The target is an Activator of Hsp90 ATPase homologue 1/2-like C-terminal domain-containing protein from Bacteroidota.

Target sequence: MMDFKYEIKIMADPEEVFAALTNPFQIELWSGYAADMKAEVGYVFSLWEGDIAGVNLEIVPDRLLVQEWFFGENAEPSIVRLELKKDGNRGTVVRLLHTHIPAEVFEEITEGWKEYYLGSVKNMLEVY

Starting minibinder: FLRNAREGRVVYQAIREYVEEKLEEGEFPSKEQRAKIAQFYNNFSEIKDLEEAKRRLKEKVEQ

Modelled complex:
């Protein structure tokens, strides 16, 4: 079990970043896959055709999203914490902490976070 | 991949309904219950009948 910390600056407002993370139509735009997601505590979500599924644990609109991701065999829950902080007049710093990632998928998950998850959100929001 | 993961997985639907039921009762599933839910999602994904999935889920989570 391994933890991953990551930080990325996105040149968009926190409200735009939060919407990109929680609005299923926007998730489809940057991920390329239909998503089942709502910004509601207790909402059971599915991303990338169920490859990533979990439940929302805590939500502070435009500032914080905490989720559990379902990895199966572990006694400890795998927790994703995404914190959004406004940075200057045109930007958001996104701080990610993802705990208890199974070692077998750690490289896949961390590369995915950088390149296909938060990287894709950044690409979408900074083009528009 | 599944053509429509939400519609193609009854275990996913069973889990959503279970969590919704707990929330309506004023209870959020505990850390231990969520661990069992995660195991169910990954190990019982071949169940095709929603009522069977709901029954099996309750058995696993509530022992």
């Amino acid at each position: 079990m391994m933890d991953f910390k990551y930080e990325i600056k996105i040149m968009a407002d926190p409200e735009e970043v939060f919407a990109a993370l929680t609005n299923p139509f926007q998730i489809e735009l940057w991920s390329g896959y239909a998503a089942d997601m709502k910004a509601e505590v207790g909402y059971v979500f599915s991303l990338w055709e169920g490859d990533i599924a979990g439940v929302n644990l805590e939500i502070v609109p435009d500032r914080l999203l905490v989720q559990e991701w379902f990895f199966g065999e572990n006694a400890e829950p795998s927790i994703v914490r995404l914190e959004l902080k406004k940075d200057g007049n045109r930007g958001t710093v996104v701080r990610l902490l993802h705990t208890h990632i199974p070692a077998e998928v750690f490289e896949e998950i961390t590369e995915g976070w950088k390149e296909y998850y938060l990287g894709s959100v950044k690409n979408m929001l900074e083009v528009y | 991949f599944l053509r429509n993961a939400r519609e193609g997985r009854v275990v996913y639907q069973a889990i959503r309904e279970y969590v919704e039921e707990k929330l309506e009762e004023g209870e959020f599933p505990s850390k231990e219950q969520r661990a069992k839910i995660a195991q169910f999602y990954n190990n019982f994904s071949e169940i095709k009948d929603l009522e069977e999935a709901k029954r099996r889920l309750k058995e696993k989570v509530e022992q």

All structures and outcomes here are computed, and none has been confirmed by experiment.

How does the starting binder fare with A5Y, R16Q and R34S? Its Ala5 grazes target Glu49, Arg16 pairs with target Asp36 and hydrogen-bonds to the Val44 backbone, and Arg34 pairs with target Glu68 while resting on Leu57.

Prediction: The mutant comes out far behind, with no reliable binding pose. Losing the charges that meet the target's acidic residues is a plausible cause, though no single edit can be blamed.

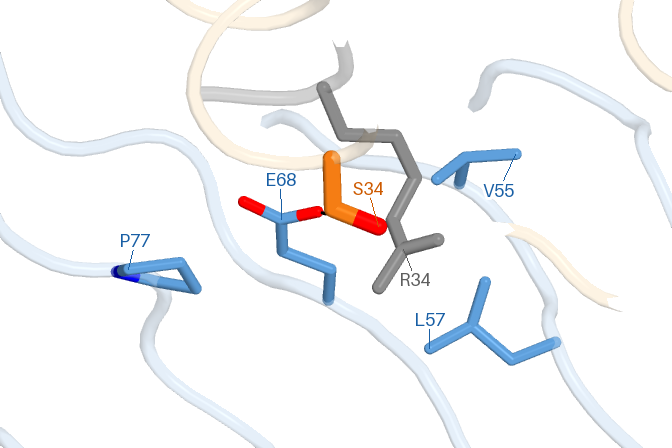
R34S near target Val55, Leu57, Glu68 and Pro77, with the old side chain gray, the new one orange and target residues blue. Dashes in these pictures mark polar contacts in a single prediction; some don't hold up in repeat predictions, and the text doesn't count them.

What happens with R6W, R16K and K31E instead? In the binder, loop residue Arg6 has no steady partner, Arg16 on helix 1 meets target Asp36 and Val44, and Lys31 on helix 2 forms a salt bridge with target Glu76 beside Pro77.

Prediction: The calculation strongly disfavors this mutant and cannot place it confidently. Glu31 may repel target Glu76, but the other edits could also contribute.

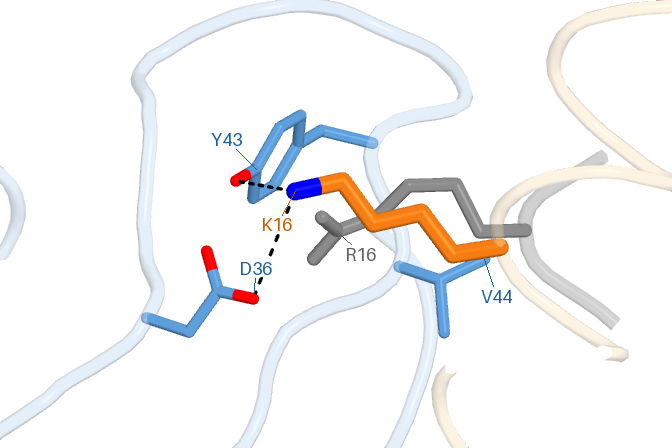
R16K beside target Asp36, Tyr43 and Val44.

What does I15V do to the starting design? Binder Ile15, on helix 1, lies against target Val44.

Prediction: It is predicted to impair binding greatly, and the pose becomes uncertain. Valine is only one carbon smaller, which suggests that this nonpolar contact depends on isoleucine's reach.

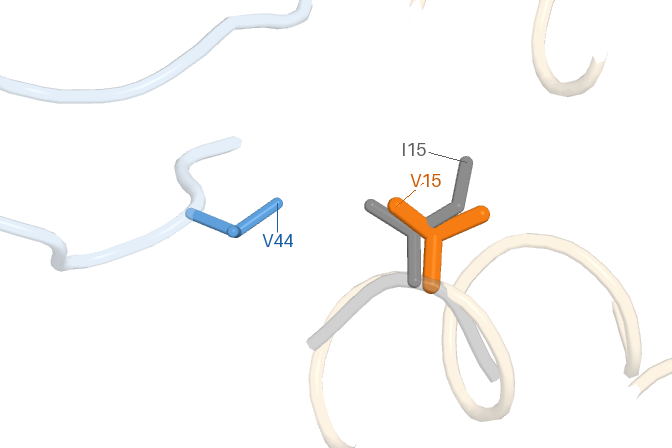
I15V, overlaid on the earlier design's pose, with target Val44.

Binder Phe28, in the loop between the helices, nestles against target Val41, Gly42 and Leu57. How does F28Y compare with the start?

Prediction: It falls far behind, without a dependable pose. The ring remains, but the added hydroxyl may be hard to accommodate on this largely nonpolar patch.

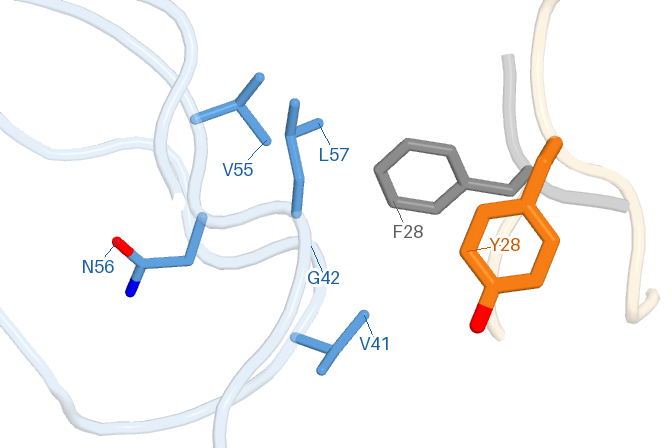
F28Y, overlaid on the earlier pose, near target Val41, Gly42 and Leu57.

What about F28L, which replaces the same ring against target Val41, Gly42 and Leu57?

Prediction: This edit is also strongly disfavored, and no clear interface emerges. Leucine is nonpolar but smaller and branched, so together with F28Y it suggests that both shape and polarity matter here.

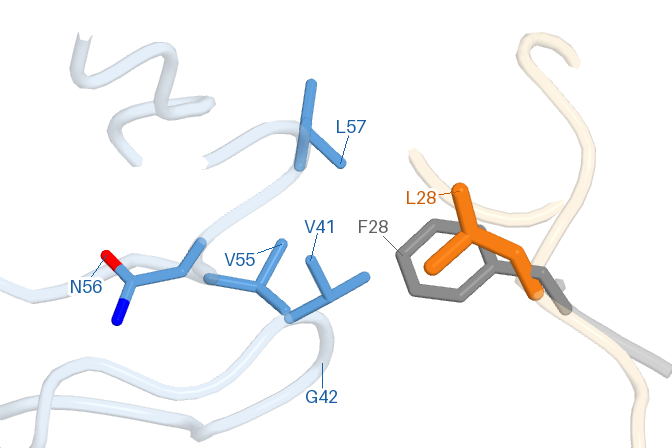
F28L near target Val41, Gly42 and Leu57.

On binder helix 2, Tyr41 hydrogen-bonds to the backbone of target Gly50 and rests on Ala53 and Phe70. What is the effect of Y41F?

Prediction: The mutant comes out behind the start, and its placement is uncertain. Only the hydroxyl is removed, so the bond to the target backbone probably helps seat the ring.

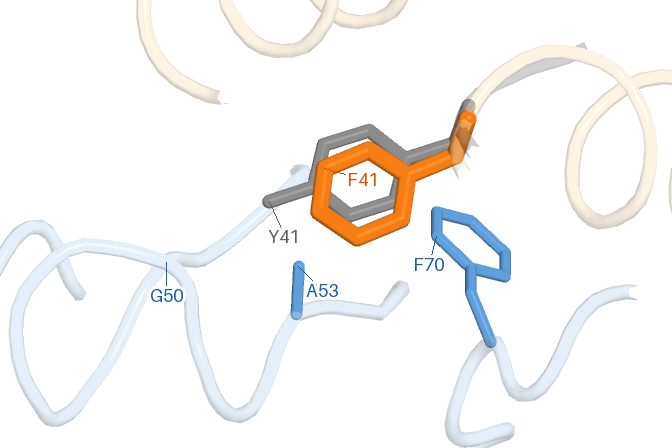
Y41F with target Gly50, Ala53 and Phe70.

How does the starting design respond to L23A? Its Leu23, on helix 1, covers target Gly42.

Prediction: The edit is predicted to be highly deleterious, leaving no trustworthy pose. Glycine has no side chain to offer, so the binder may need to span the gap itself, which alanine is probably too short to do.

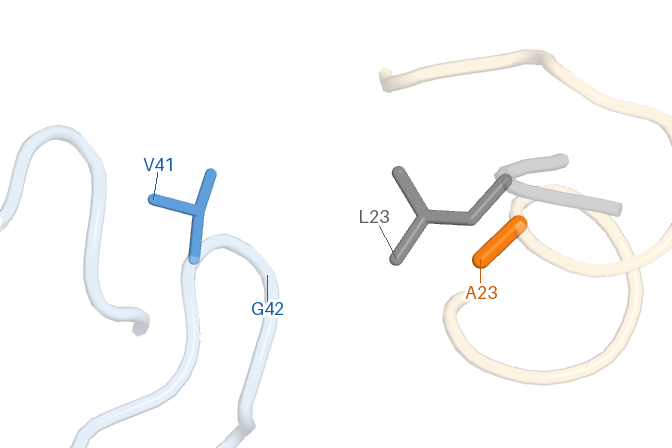
L23A beside target Val41 and Gly42.

What follows from combining F1M, Y12R and N42Q? Binder Phe1 touches target Asp51. Tyr12, on binder helix 1, lies across target Val44, Phe45 and Ser46, hydrogen-bonding to that strand's backbone and to Asp36. Binder Asn42 bonds to the backbone of target Phe70 and touches Gly72.

Prediction: The mutant trails the start by a wide margin and has no settled pose. Losing the well-connected tyrosine is a likely contributor, although this combination does not isolate it.

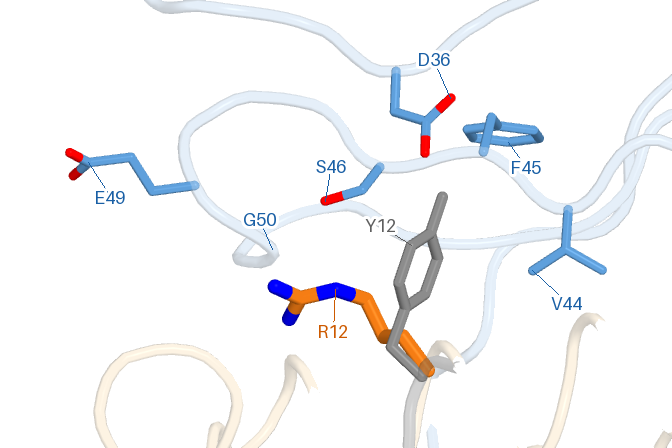
Y12R, overlaid on the earlier pose, near target Asp36, Val44, Phe45 and Ser46.

Arg6, in the binder's opening loop, makes no steady contact with the target. What does R6A do?

Prediction: Predicted binding is greatly impaired, and the binder cannot be placed reliably. The starting contacts do not explain this result.

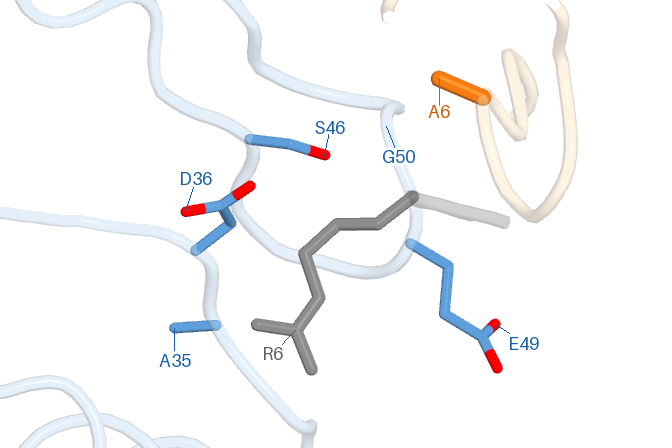
R6A, overlaid on the earlier pose, near target Asp36, Glu49 and Gly50.

How does R16L fare? In the starting binder, Arg16 forms a salt bridge with target Asp36 and a hydrogen bond to the Val44 backbone.

Prediction: It is heavily disfavored by the calculation, with no convincing pose. Leucine's side chain can make neither polar interaction, which suggests that this site suits a positively charged hydrogen-bond donor.

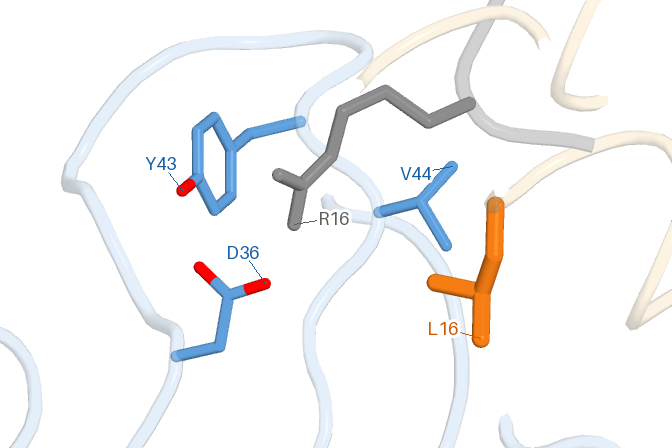
R16L beside target Asp36, Tyr43 and Val44.

What is the joint effect of F1R, I15S and K31I? Binder Phe1 touches target Asp51, Ile15 sits on target Val44, and Lys31 pairs with target Glu76 beside Pro77.

Prediction: This mutant lands far behind the start, its pose unresolved. Giving up both nonpolar packing and a charge pair could account for that, but each edit's share is unknown.

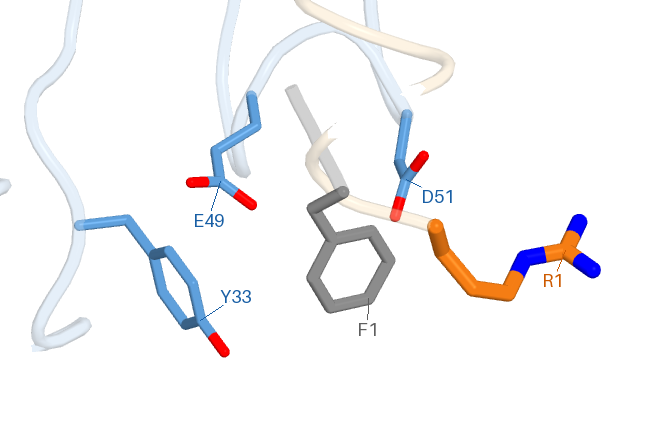
F1R, overlaid on the earlier pose, near target Tyr33, Glu49 and Asp51.

What does Y12Q do alone? Binder Tyr12 covers the target strand from Val44 to Ser46 and hydrogen-bonds to its backbone and to Asp36.

Prediction: The edit is predicted to be deleterious. Gln12 touches and hydrogen-bonds to target Ser46, but the contacts with Asp36, Val44 and Phe45 are gone. A flexible amide apparently replaces only part of what the broad ring and its hydroxyl provide.

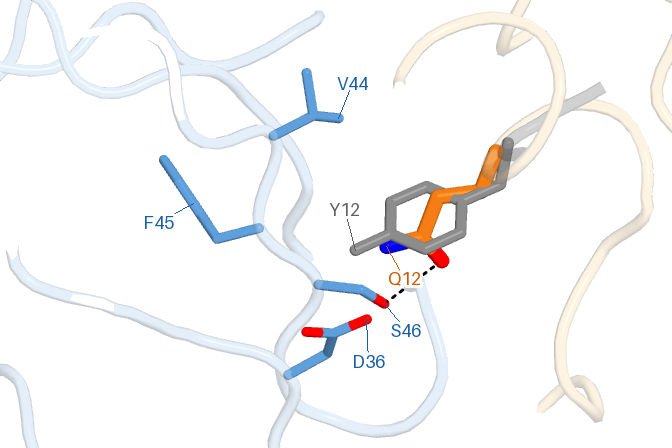
Y12Q with target Asp36, Val44, Phe45 and Ser46.

How do R6V, L23F and Y41P act together? Binder Arg6 lacks a steady partner, Leu23 covers target Gly42, and Tyr41 engages target Gly50, Ala53 and Phe70.

Prediction: The mutant is strongly disfavored and finds no dependable pose, so the start remains the best design so far. Proline removes the ring and may distort helix 2, though the other edits also fall at sensitive positions.

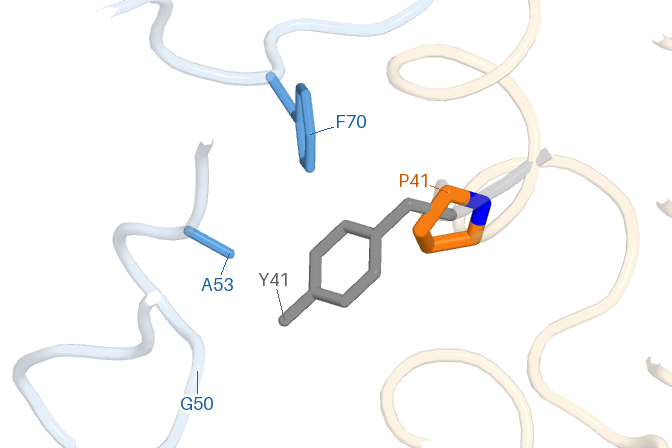
Y41P, overlaid on the earlier pose, with target Gly50, Ala53 and Phe70.

What comes of A5S, R16K and Q39R? Binder Ala5 grazes target Glu49, Arg16 bonds to target Asp36 and the Val44 backbone, and Gln39, on binder helix 2, brushes target Gly72 and Asn74.

Prediction: The mutant comes out far ahead and becomes the best design so far, carrying all three edits forward. Lys16 keeps the salt bridge and backbone hydrogen bond, and also leans on target Val44. Binder Ser5 has no steady contact, and Arg39 still only brushes the same target residues. The added packing may help, as may extra positive charge facing an acidic target. However, R16K also appears in an earlier, disfavored mutant, and no edit can take sole credit.

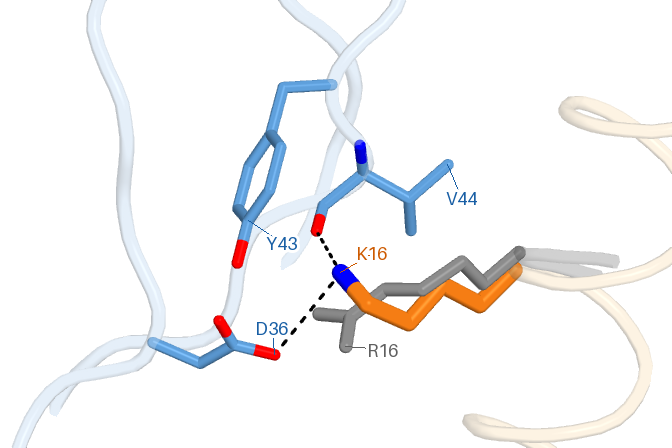
R16K with target Asp36, Tyr43 and Val44.

On this new background, what does Y41S do? Binder Tyr41 still bonds to the backbone of target Gly50 and rests on Ala53 and Phe70.

Prediction: It is predicted to impair binding severely, leaves the pose uncertain, and is dropped. Serine has a hydroxyl but is probably too short to deliver it to the target backbone or to replace the ring's packing.

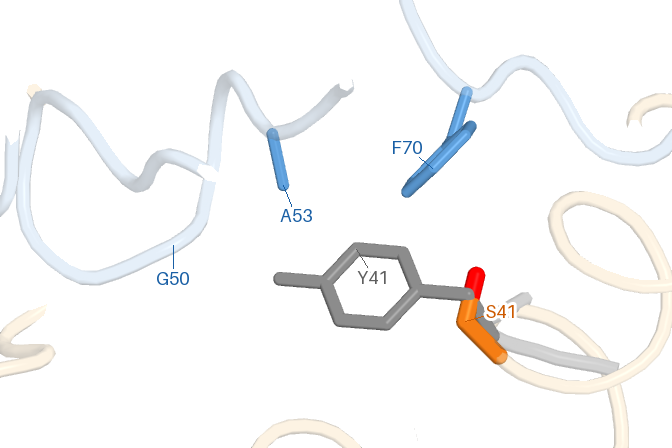
Y41S with target Gly50, Ala53 and Phe70.

Binder Phe44, in the loop after helix 2, has no steady target contact. How does F44N compare with the best design so far?

Prediction: The edit is predicted to be beneficial and is carried forward. Asn44 has no steady target contact either, but elsewhere binder Ser5 gains a hydrogen bond to target Glu49, and binder Glu7 bonds to the same residue, backbone to backbone. The benefit may therefore be indirect, through the seating of the opening loop.

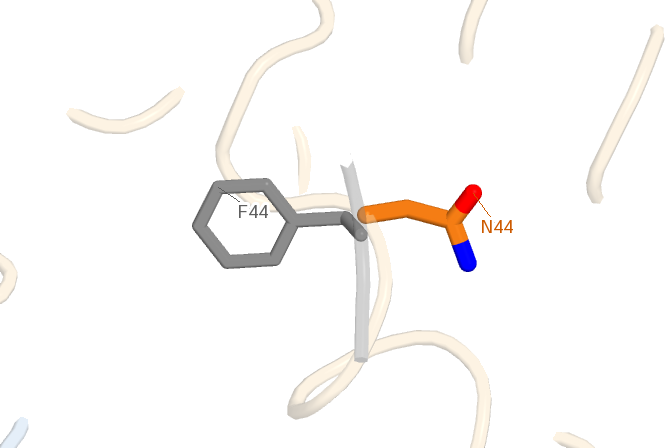
F44N, with no target residue close enough to be drawn.

With Asn44 in the binder, what do L2K, F28I and A38L do? Binder Leu2 makes a backbone hydrogen bond to target Asp51, Phe28 lies against target Gly42 and Leu57, and Ala38, on binder helix 2, meets target Phe70.

Prediction: The mutant falls far behind the best design so far, has no reliable pose, and is set aside. Losing Phe28 fits the earlier results there, and Leu38 may crowd target Phe70, but the effects cannot be separated.

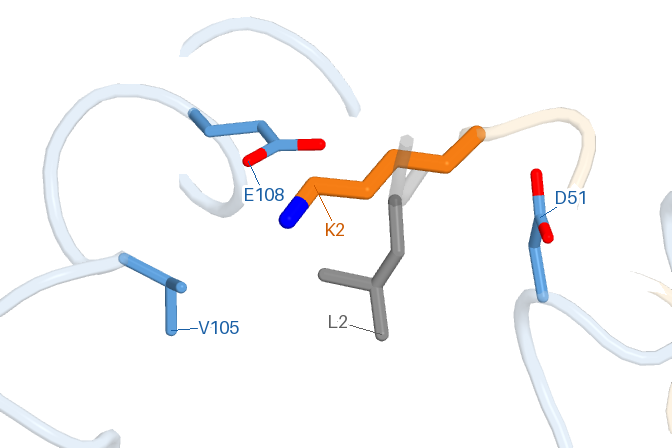
L2K near target Asp51, Val105 and Glu108.

How does the best design so far respond to F1Y, Y12W and K16W? Its Phe1 now rests on target Trp48, while its Tyr12 and Lys16 both engage target Asp36 and the strand around Val44.

Prediction: The calculation strongly disfavors the mutant and yields no clear pose. Bulky tryptophans one helical turn apart may crowd the strand, and the salt bridge to target Asp36 cannot form, though no edit is tested alone.

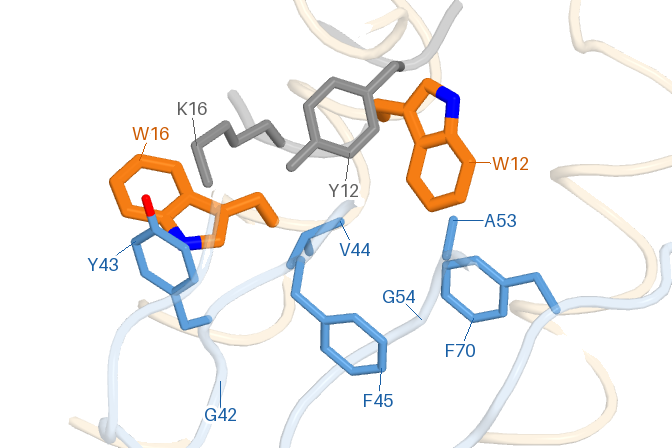
Y12W and K16W near target Tyr43, Val44, Phe45 and Phe70.

The best design overall carries A5S, R16K, Q39R and F44N. It comes out far ahead of the start in the prediction, with a confidently modelled interface.

Final sequence: FLRNSREGRVVYQAIKEYVEEKLEEGEFPSKEQRAKIARFYNNNSEIKDLEEAKRRLKEKVEQ

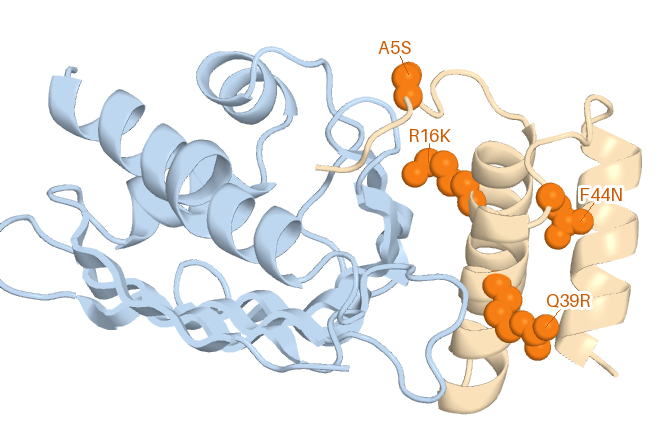
The final complex, with the target pale blue, the binder pale orange and side chains that differ from the start as orange spheres.

Against this target, the predictions favor a binder whose first helix covers the target strand from Gly42 to Ser46. On that helix, Tyr12 supplies a ring and hydrogen bonds, Ile15, Val19 and Leu23 supply nonpolar packing, and position 16 offers a positive charge to target Asp36, as lysine in the best design. At binder position 28, phenylalanine is favored over tyrosine or leucine.

On the second helix, Tyr41 appears to need both ring and hydroxyl, and it joins Ile37, Ala38 and Asn42 around target Phe70. Binder Lys31 and Arg34 pair with target Glu76 and Glu68, although neither is edited alone. The favored opening loop retains Arg6 and hydrogen-bonds to target Glu49 and Asp51, while binder position 44, off the interface, does better as asparagine than as phenylalanine. The predictions argue against shortening the nonpolar contacts, replacing the aromatic residues at binder positions 12, 28 and 41, or removing positive charges that face this acidic surface.